Student: The target is a transcription regulator AsnC/Lrp ligand binding domain-containing protein from an unclassified Chloroflexota bacterium.
Target sequence: MGLRAYFLVTLGDHMEQHKSIDMVRQLEEMPEVDFVDPVIGRRDMVIMVVAPVTVQATANKIRAREGIKDLEVLRVVSMLEHHHPSKREPVRVLVPSSV
Starting nanobody sequence: QVQLVESGGGLVRTGGSLRLSCAASGSNVIIDLAKWYRQAPGLQREWIATIINDGDKLYASSVEGRFTGSRENEETVYLYLNNLEPEDTAVYYCEVYDNRTDRSYWGQGTQVTVSS

A model of the two together, with the target as the first chain:
């Protein structure tokens, strides 16, 4: 089981469409890469990875490629809730009541 | 203050060789990844090489086999330019990335001119 992270990627200016498609295909072939989603917004691409050794080494491997202008690392963390068990109190779950 | 110093450019004849260097002078920068680019007049900046701190290297097809990158140490990288042709004439830039700070630093460029 490896370390999970999202990489928020900005591509360089004037990236040709065929090179962008080739990059997505090549990234998807990497064993560390779970998925690649091109996006619209402040970033150009979101990459989900499962790093075998360190997240930084996987990030450097992707950052090294032609056309990567910037890469921001968001490391996945476990949500931890610590309750001191009591004999009978139910666990409170917050869910939005309307949409 | 981080100061990235590129050097080694100059005038050379077709078929000649140069060694470019990129050094983090007077700084506390660790070069974990280095990219080399070049820009000829009127053209877009072109990526040509990447050197990673694990020894991996990537090259653009236009220079593969002729150019070789190396990481001398944590503060200095080189780009060896061999079998130079007039179309290699450009300003060469290095961009270095430091894992610790999550920041990139650029040099000012060094001119390479290849005469026929």
């Amino acid at each position: 089981m490896g370390l999970r992270a999202y990489f928020l990627v900005t591509l360089g200016d004037h990236m040709e469409q065929h090179k962008s498609i080739d990059m997505v295909r090549q990234l998807e072939e990497m064993p560390e890469v779970d998925f690649v989603d091109p996006v619209i917004g402040r970033r150009d691409m979101v990459i989900m990875v499962v790093a075998p050794v360190t997240v930084q080494a996987t990030a450097n491997k992707i950052r090294a490629r032609e056309g990567i202008k910037d890469l921001e690392v968001l490391r996945v963390v476990s949500m931890l809730e610590h309750h001191h068990p009591s004999k009978r109190e139910p666990v409170r779950v917050l869910v939005p009541s309307s949409v | 203050q981080v100061q990235l110093v590129e050097s080694g450019g100059g005038l050379v004849r077709t078929g000649g060789s140069l060694r470019l260097s990129c050094a983090a002078s007077g700084s506390n920068v660790i070069i974990d990844l280095a990219k080399w680019y070049r820009q000829a007049p009127g053209l877009q900046r072109e990526w040509i090489a990447t050197i990673i701190n694990d020894g991996d290297k990537l090259y653009a097809s236009s220079v593969e086999g002729r150019f070789t990158g190396s990481r001398e140490n944590e503060e200095t990288v080189y780009l060896y330019l061999n079998n130079l042709e007039p179309e290699d004439t450009a300003v060469y830039y290095c961009e270095v990335y430091d894992n610790r700070t999550d920041r990139s630093y650029w040099g000012q460029g060094t001119q390479v001119t290849v005469s026929s």
No laboratory binding data enter this discussion; every structure and every effect on binding is computed. Counting straight along the chain, the first round makes two replacements in the nanobody's second binding loop, CDR2: I52P and L58Y. I'd welcome your opinion on whether they push the affinity of the binder up or down.

Tutor: Down, and by a large margin, in the predictions. In the starting design, the binder's Ile52 and Leu58 both sit against the target's Ala64. With Pro52 and Tyr58, the model no longer finds a placement it trusts, so neither new contact can be read. Tyrosine is bulkier and more polar than leucine, which may suit a small alanine poorly, but the pair was tried together and the blame can't be divided. The starting design remains the current lead.

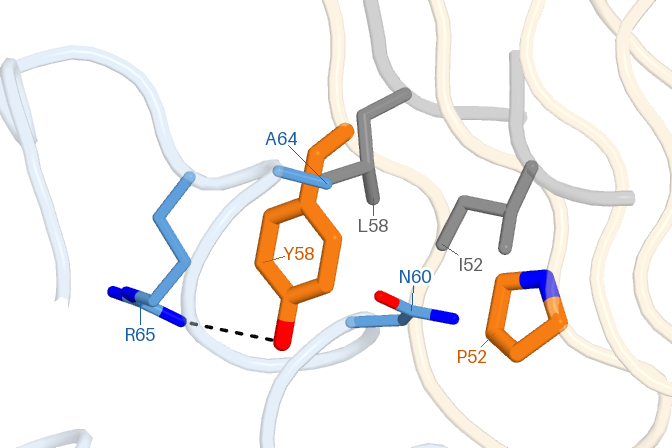
The I52P and L58Y replacements, with old side chains in gray, new ones in orange and the target's Asn60, Ala64 and Arg65 in blue. Here and below, any dashes link polar atoms that lie close in one sampled model; the text counts only contacts that most of the models share.

Student: The next round turns to CDR3, the third binding loop, with Y97F and R103K. Is this variant a stronger binder?

Tutor: Yes, it is predicted to be plainly stronger. The binder's Tyr97 both hydrogen-bonds to the target's Arg63 and sits against it. Phe97 gives up the hydrogen bond but keeps the contact. Residue 103 has no steady contact with the target as arginine or as lysine. Perhaps an aromatic ring beside Arg63 matters more than the hydroxyl group, though the contacts alone don't explain the gain. Both replacements carry forward: the current lead now has Phe97 and Lys103.

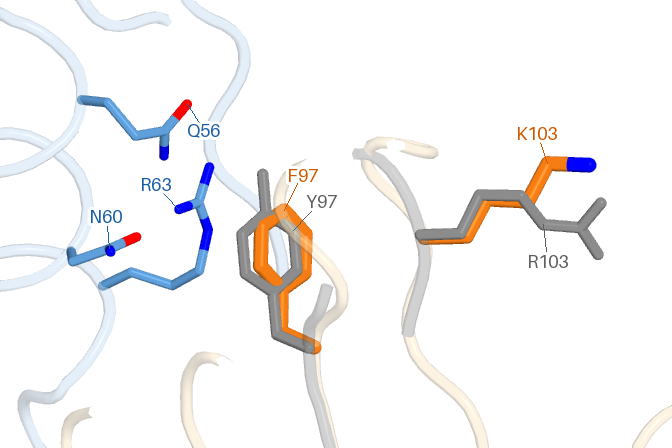
The Y97F and R103K replacements, with the target's Gln56, Asn60 and Arg63.

Student: Three CDR3 positions change in the next round: F97P, N99R and D102F. Characterise their effect on binding to the target.

Tutor: Strongly unfavourable: predicted binding suffers badly. In the current lead, Phe97 sits against the target's Arg63, Asn99 contacts and hydrogen-bonds to Gln56, and Asp102 forms a salt bridge with Arg63. The variant gets no reliable placement, so nothing shows those contacts being replaced. One plausible factor is charge, since D102F removes the negative partner of Arg63, but three changes at once leave the cause open. The lead is unchanged.

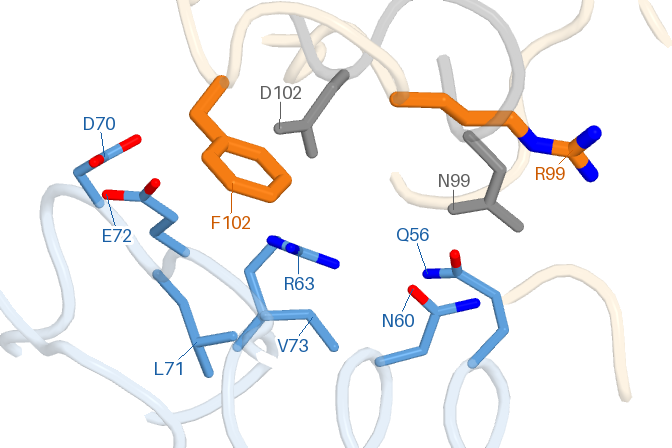
The N99R and D102F replacements, laid onto the earlier design's pose, near the target's Gln56, Asn60, Arg63 and Asp70 to Val73.

Student: Now L33Y in CDR1, the first binding loop, joins N53Y and L58N in CDR2. Does this combination compromise recognition of the target?

Tutor: Yes, recognition is severely compromised, according to the model. The binder's Leu33 touches the target's Asn60, Arg63 and Ala64, Leu58 sits against Ala64, and Asn53 only grazes Asn60. Once all three are replaced, the complex can't be modelled with any confidence. L58N puts a polar side chain where a greasy one met alanine, which may contribute, but the round doesn't separate it from the two tyrosines. The current lead stands.

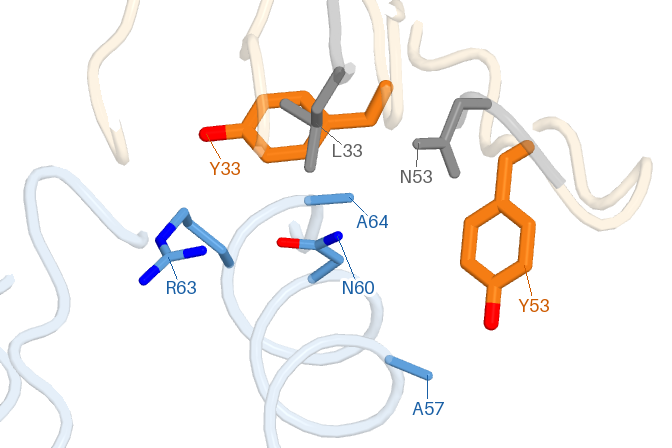
The L33Y and N53Y replacements, with the target's Ala57, Asn60, Arg63 and Ala64.

Student: The next set touches all three loops: L33P in CDR1, T50V in CDR2 and F97Y in CDR3. Could I trouble you to assess whether it turns this binder into a better or a worse binder?

Tutor: A much worse binder, by prediction. Leu33 contacts Asn60, Arg63 and Ala64 on the target; Thr50 sits against Ala64 and its side chain hydrogen-bonds to that residue's backbone; Phe97 covers Arg63. The new set yields no dependable complex. T50V removes a hydroxyl group and so that hydrogen bond, a possible part of the loss. F97Y merely restores the starting residue, so it seems unlikely to account for so large a fall by itself. Nothing is carried forward.

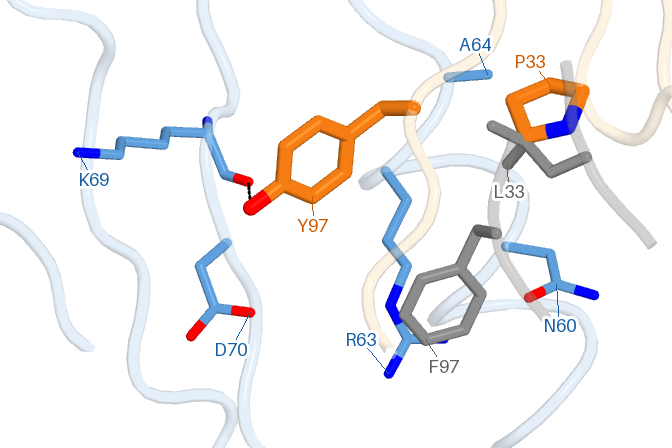
The L33P and F97Y replacements, with the target's Asn60, Arg63, Ala64, Lys69 and Asp70.

Student: Back in CDR3, F97P is paired with N99A. Is the pair harmful or helpful to the complex with the target?

Tutor: Harmful, and heavily so, in the modelling. The lead's Phe97 sits against the target's Arg63, while Asn99 contacts Gln56 and hydrogen-bonds to it. Proline has no aromatic ring and alanine has no side-chain hydrogen-bonding group, so both interactions would be weakened at once. That fits the result: the predicted complex loses its definition. Which replacement costs more is unknown, and the current lead is kept.

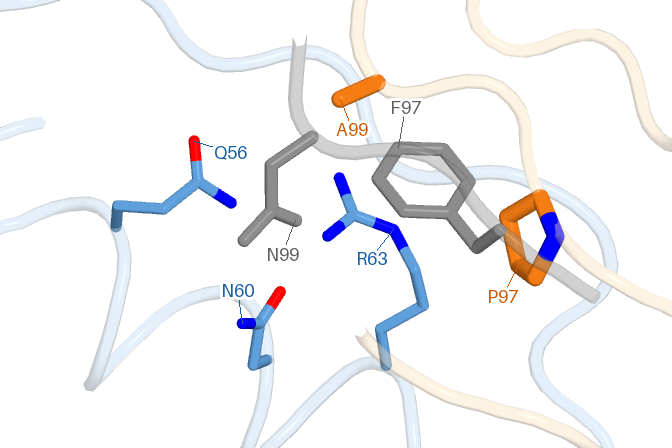
The F97P and N99A replacements, laid onto the earlier design's pose, with the target's Gln56, Asn60 and Arg63.

Student: Then come T50S and I52K in CDR2, with F97V in CDR3. Do you expect this trio to push affinity up or down?

Tutor: Sharply down, on the computed ranking. Thr50 hydrogen-bonds to the backbone of the target's Ala64, Ile52 sits against Asn60 and Ala64, and Phe97 against Arg63. None of these contacts can be traced in the variant, whose position on the target is uncertain. I52K places a positive charge where a nonpolar side chain had been, a likely burden, though the other two changes may share in it. The lead holds.

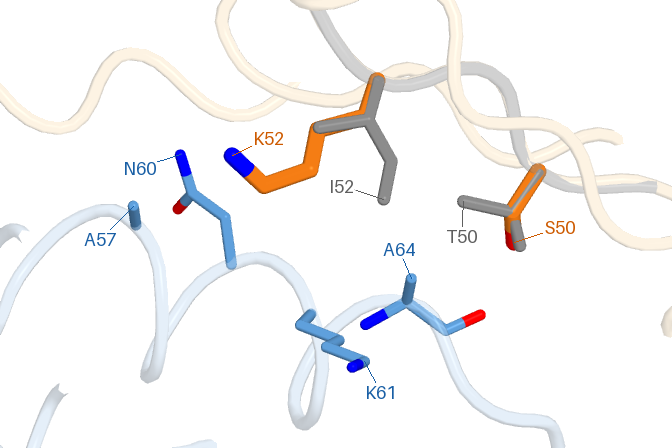
The T50S and I52K replacements, laid onto the earlier design's pose, with the target's Ala57, Asn60, Lys61 and Ala64.

Student: The next round combines L33R in CDR1 with F97I in CDR3. Is that variant a stronger binder?

Tutor: No, it's predicted to be a far weaker one. Leu33 touches the target's Asn60, Arg63 and Ala64, and Phe97 also contacts Arg63. After the replacements, the model can't place the binder convincingly. Arginine at 33 would bring a positive charge close to the target's own Arg63, and like charges repel, so that is a reasonable suspicion. F97I was present too, so it stays a suspicion. The current lead is untouched.

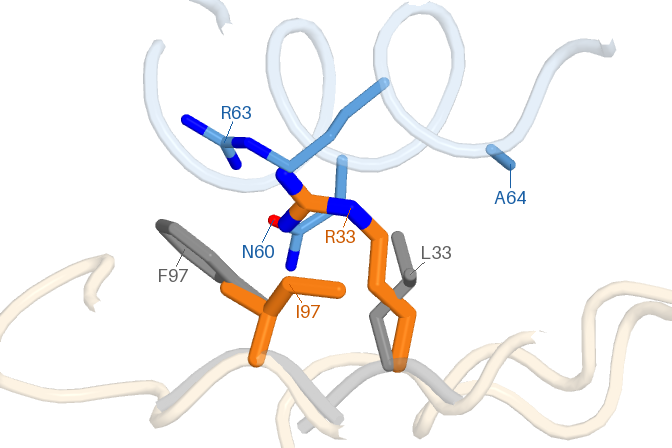
The L33R and F97I replacements, laid onto the earlier design's pose, with the target's Asn60, Arg63 and Ala64.

Student: Characterise the effect on binding of I52V and L58Y in CDR2, together with N99K in CDR3.

Tutor: Very unfavourable, as modelled. Ile52 sits against Asn60 and Ala64, Leu58 against Ala64, and Asn99 contacts and hydrogen-bonds to Gln56. The new trio leaves no trustworthy picture of the interface. I52V is a mild change, one nonpolar side chain for a slightly smaller one, so the larger shifts in size and polarity at 58 and 99 look more suspect. That remains a guess, because they were never separated here. The lead doesn't move.

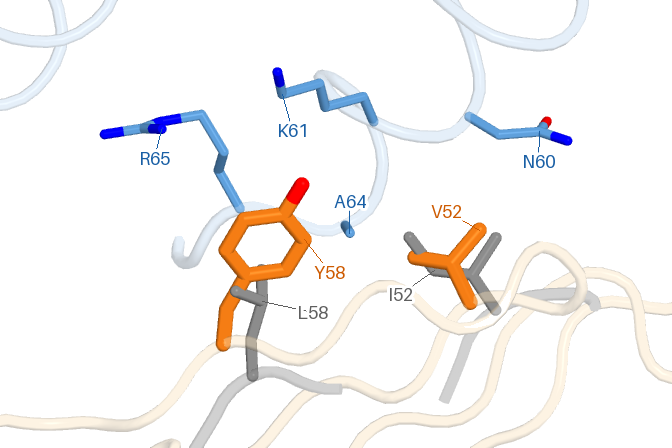
The I52V and L58Y replacements, with the target's Asn60, Lys61, Ala64 and Arg65.

Student: Two CDR3 replacements follow, F97M and N99R. Does this pair compromise recognition of the target?

Tutor: Yes, very seriously, the predictions say. Phe97 has its contact with the target's Arg63, and Asn99 its contact and hydrogen bond with Gln56. With methionine and arginine there instead, no firm binding arrangement emerges. Methionine is nonpolar but not aromatic, and arginine is much larger than asparagine and charged; either could disturb this patch. The round can't say which does, and the current lead continues.

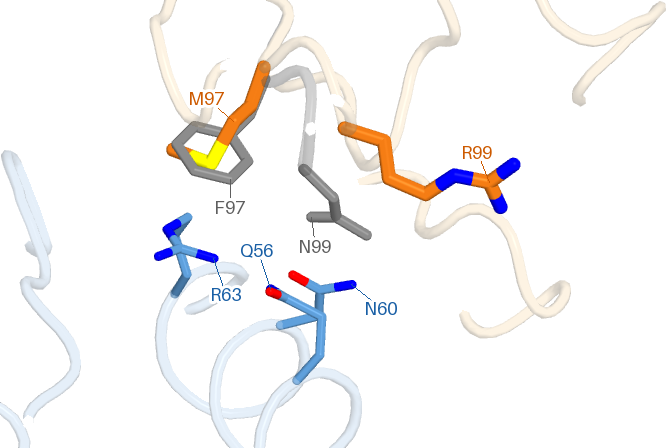
The F97M and N99R replacements, laid onto the earlier design's pose, with the target's Gln56, Asn60 and Arg63.

Student: T50S and N53L in CDR2 now come with D102E in CDR3. Would you call the result a better or a worse binder?

Tutor: A better binder, by a plain margin in the predictions. Ser50 keeps what Thr50 had: the contact with Ala64 and the side-chain hydrogen bond to its backbone. Leu53 loses the faint touch on Asn60, and Glu102, though still acidic, shows no steady salt bridge with Arg63. Elsewhere, Leu33 lets go of Asn60 and Asn99 loses its hydrogen bond to Gln56. So the contacts listed don't explain the gain. All three replacements carry forward, and the current lead now has Ser50, Leu53 and Glu102.

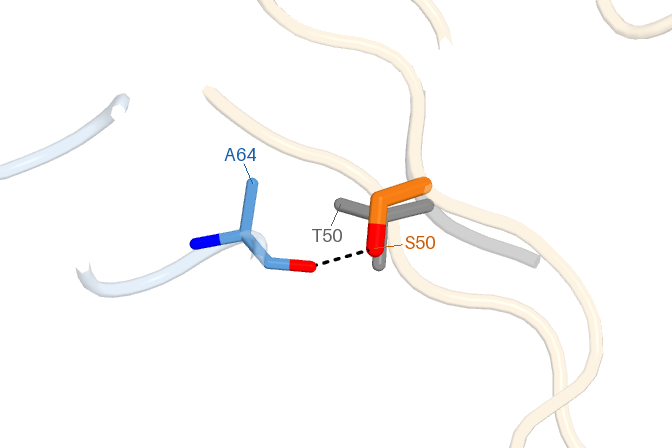
The T50S replacement beside the target's Ala64.

Student: From that lead, S50T in CDR2 is combined with R100A in CDR3. Is this harmful or helpful to the complex with the target?

Tutor: Harmful, with a large predicted drop. Ser50 contacts Ala64 and hydrogen-bonds to its backbone, while Arg100 has no steady contact with the target. The variant no longer gives a pose to rely on. This is puzzling: threonine made the same contacts at position 50 in earlier leads, and Arg100 wasn't touching the target. The contacts offer no explanation, so the result is best left unexplained. The lead stays.

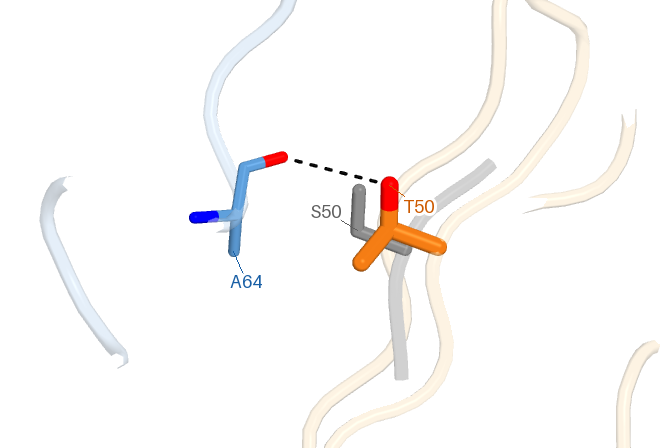
The S50T replacement beside the target's Ala64.

Student: The next round spreads over two loops: D32Y in CDR1, with F97I and N99Y in CDR3. Does predicted affinity go up or down?

Tutor: Down, and a long way. In the current lead, Asp32 makes only a marginal contact with the target's Asn60, Phe97 sits against Arg63, and Asn99 contacts Gln56 and hydrogen-bonds to Asn60. The replacements leave the complex unresolved. Tyrosine is far larger than asparagine, so crowding at 99 is one possibility, but F97I also removes the aromatic ring. The lead remains in place.

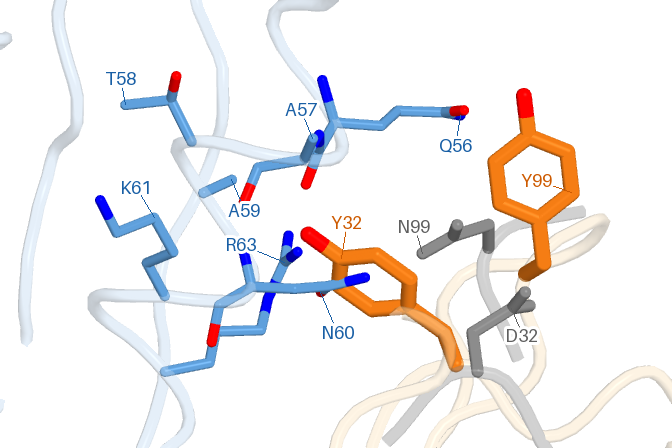
The D32Y and N99Y replacements, laid onto the earlier design's pose, with the target's Gln56 to Lys61 and Arg63.

Student: Is a variant carrying K35W in CDR1, plus F97H and N99T in CDR3, a stronger binder?

Tutor: No, the model ranks it much weaker. Lys35 is a busy residue: its side chain hydrogen-bonds to the backbone of the target's Arg63, Arg65 and Ile68, and it also contacts Ala64. Tryptophan has no positive charge and can't reproduce that set of hydrogen bonds, which probably hurts. Phe97 and Asn99 changed as well, and the new complex is too uncertain to show each one's share. The current lead is retained.

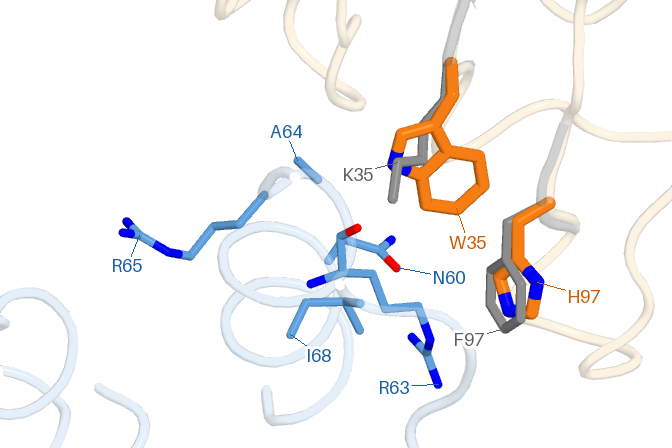
The K35W and F97H replacements, laid onto the earlier design's pose, with the target's Asn60, Arg63, Ala64, Arg65 and Ile68.

Student: Characterise the effect of L33E in CDR1, I52Q in CDR2 and N99T in CDR3.

Tutor: Markedly unfavourable in the predictions. Leu33 sits against Arg63 and Ala64, Ile52 against Asn60, Lys61 and Ala64, and Asn99 contacts Gln56 and hydrogen-bonds to Asn60. Afterwards, no interface can be drawn with assurance. Glutamate might have been hoped to pair with Arg63, yet the round still fails; swapping two nonpolar side chains for polar ones beside Ala64 may outweigh any such benefit. The lead is as before.

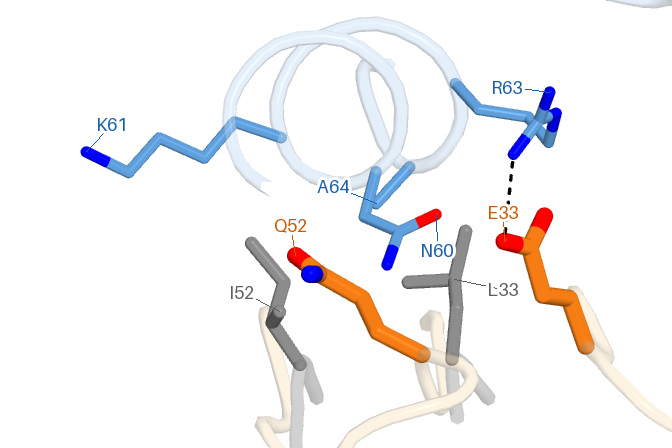
The L33E and I52Q replacements, with the target's Asn60, Lys61, Arg63 and Ala64.

Student: L33R in CDR1 now appears with I52G and L58F in CDR2. Does this compromise recognition of the target?

Tutor: Yes, profoundly, as far as the model can tell. Leu33, Ile52 and Leu58 all contact the target's Ala64, with Leu33 also reaching Arg63 and Ile52 reaching Asn60 and Lys61. The variant's placement can't be trusted. Glycine has no side chain to fill Ile52's place, and arginine adds charge, so the nonpolar patch is probably broken up. L58F stays nonpolar but is bulkier, and its own effect is hidden. No change is adopted.

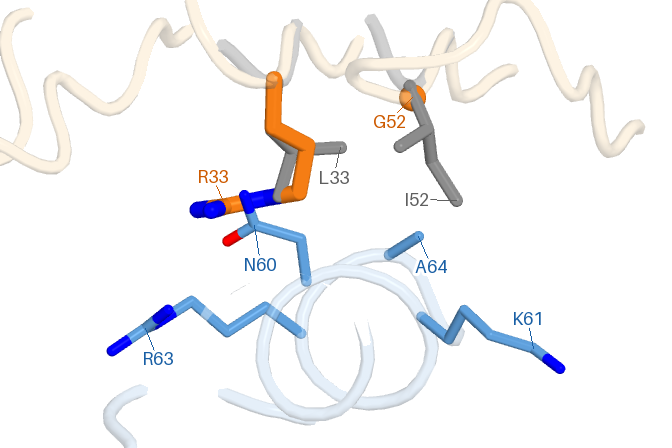
The L33R and I52G replacements, laid onto the earlier design's pose, with the target's Asn60, Lys61, Arg63 and Ala64.

Student: V29F in CDR1 is joined by F97I in CDR3 in the following round. A better or a worse binder?

Tutor: A worse binder by prediction, though without the collapse seen in many other rounds. Here the complex can still be read. Residue 29 has no steady contact with the target before or after. Ile97 still sits against Arg63, but Asn99 loses its contact with Gln56. Isoleucine lacks the aromatic ring of phenylalanine, which may make it a poorer partner for Arg63, although V29F can't be excluded as a cause. The current lead keeps Val29 and Phe97.

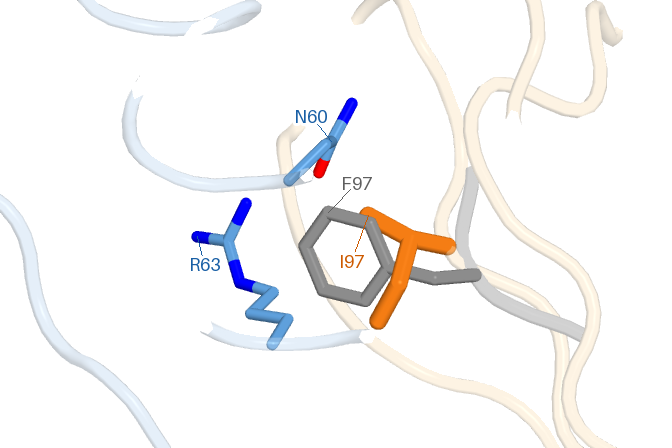
The F97I replacement, with the target's Asn60 and Arg63.

Student: Next come L33V in CDR1 and two CDR2 replacements, S50A and L53N. Harmful or helpful to the complex?

Tutor: Helpful: predicted binding plainly improves. Val33 contacts Asn60 and Ala64, where Leu33 had Arg63 and Ala64. Ala50 gives up the side-chain hydrogen bond but still sits against Ala64, and Asn53 again grazes Asn60. Elsewhere, the framework residue Trp47 gains a hydrogen bond to the backbone of Ala64, Leu58 reaches Arg65, and Asn99 regains its hydrogen bond to Gln56. Smaller side chains at 33 and 50 may allow a closer fit, but the three changes share the credit. All three carry forward.

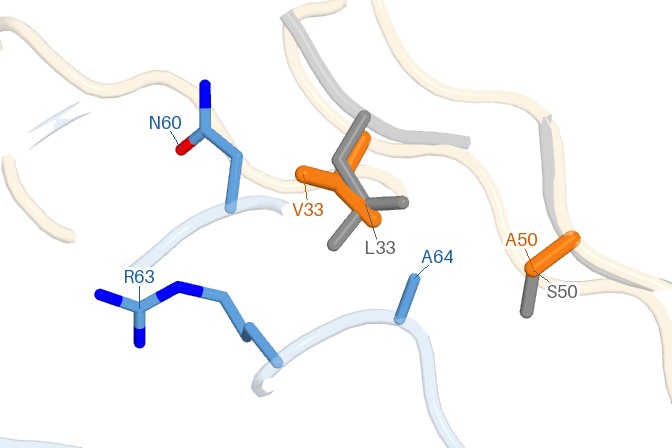
The L33V and S50A replacements, with the target's Asn60, Arg63 and Ala64.

Student: That completes the rounds, so which design is the overall best?

Tutor: This last lead, which is predicted to bind far better than the start. It differs by L33V, T50A, Y97F, D102E and R103K; position 53 is back to its original asparagine.
Final nanobody sequence: QVQLVESGGGLVRTGGSLRLSCAASGSNVIIDVAKWYRQAPGLQREWIAAIINDGDKLYASSVEGRFTGSRENEETVYLYLNNLEPEDTAVYYCEVFDNRTEKSYWGQGTQVTVSS

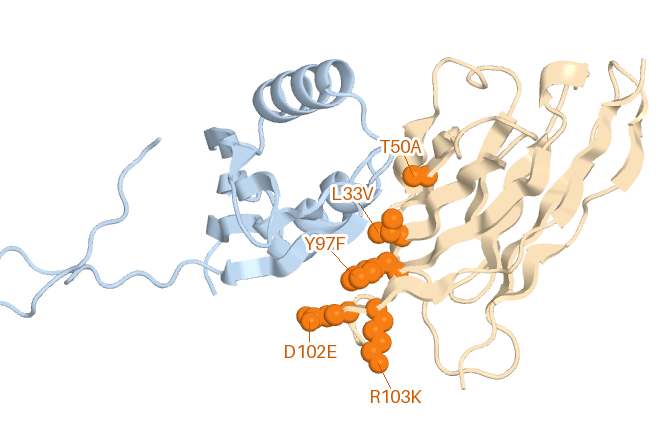
The whole final complex, with the target in pale blue, the binder in pale orange and the side chains that differ from the start as orange spheres.

Student: What, then, does this target want from a binder?

Tutor: The predictions favor a compact, mostly nonpolar surface against the target's Ala64, flanked by a few specific polar contacts. At 33, leucine and valine both serve, while rounds with tyrosine, proline, arginine or glutamate fail. At 50, threonine, serine and alanine all appear in successful leads, so small size seems to matter more than the hydrogen bond. Keep Ile52 and Leu58: every round that changed either fails, though always in company, so the mild I52V isn't condemned on its own.

Around the target's Arg63, favor an aromatic residue at 97. Phenylalanine sits in the better designs and tyrosine in the start, while rounds with proline, valine, isoleucine, methionine or histidine all do worse. Keep Asn99 for Gln56 and Asn60; no round that replaces it succeeds, though none tests it alone. Keep Lys35 for its hydrogen bonds to the target's backbone, with the caution that its one replacement came with two others. At 102, aspartate and glutamate are both tolerated, but the salt bridge isn't essential in the model.

Above all, avoid putting charge or bulk into the patch facing Ala64, and be wary of changing several contact residues at once: those rounds usually fail, and they rarely reveal why.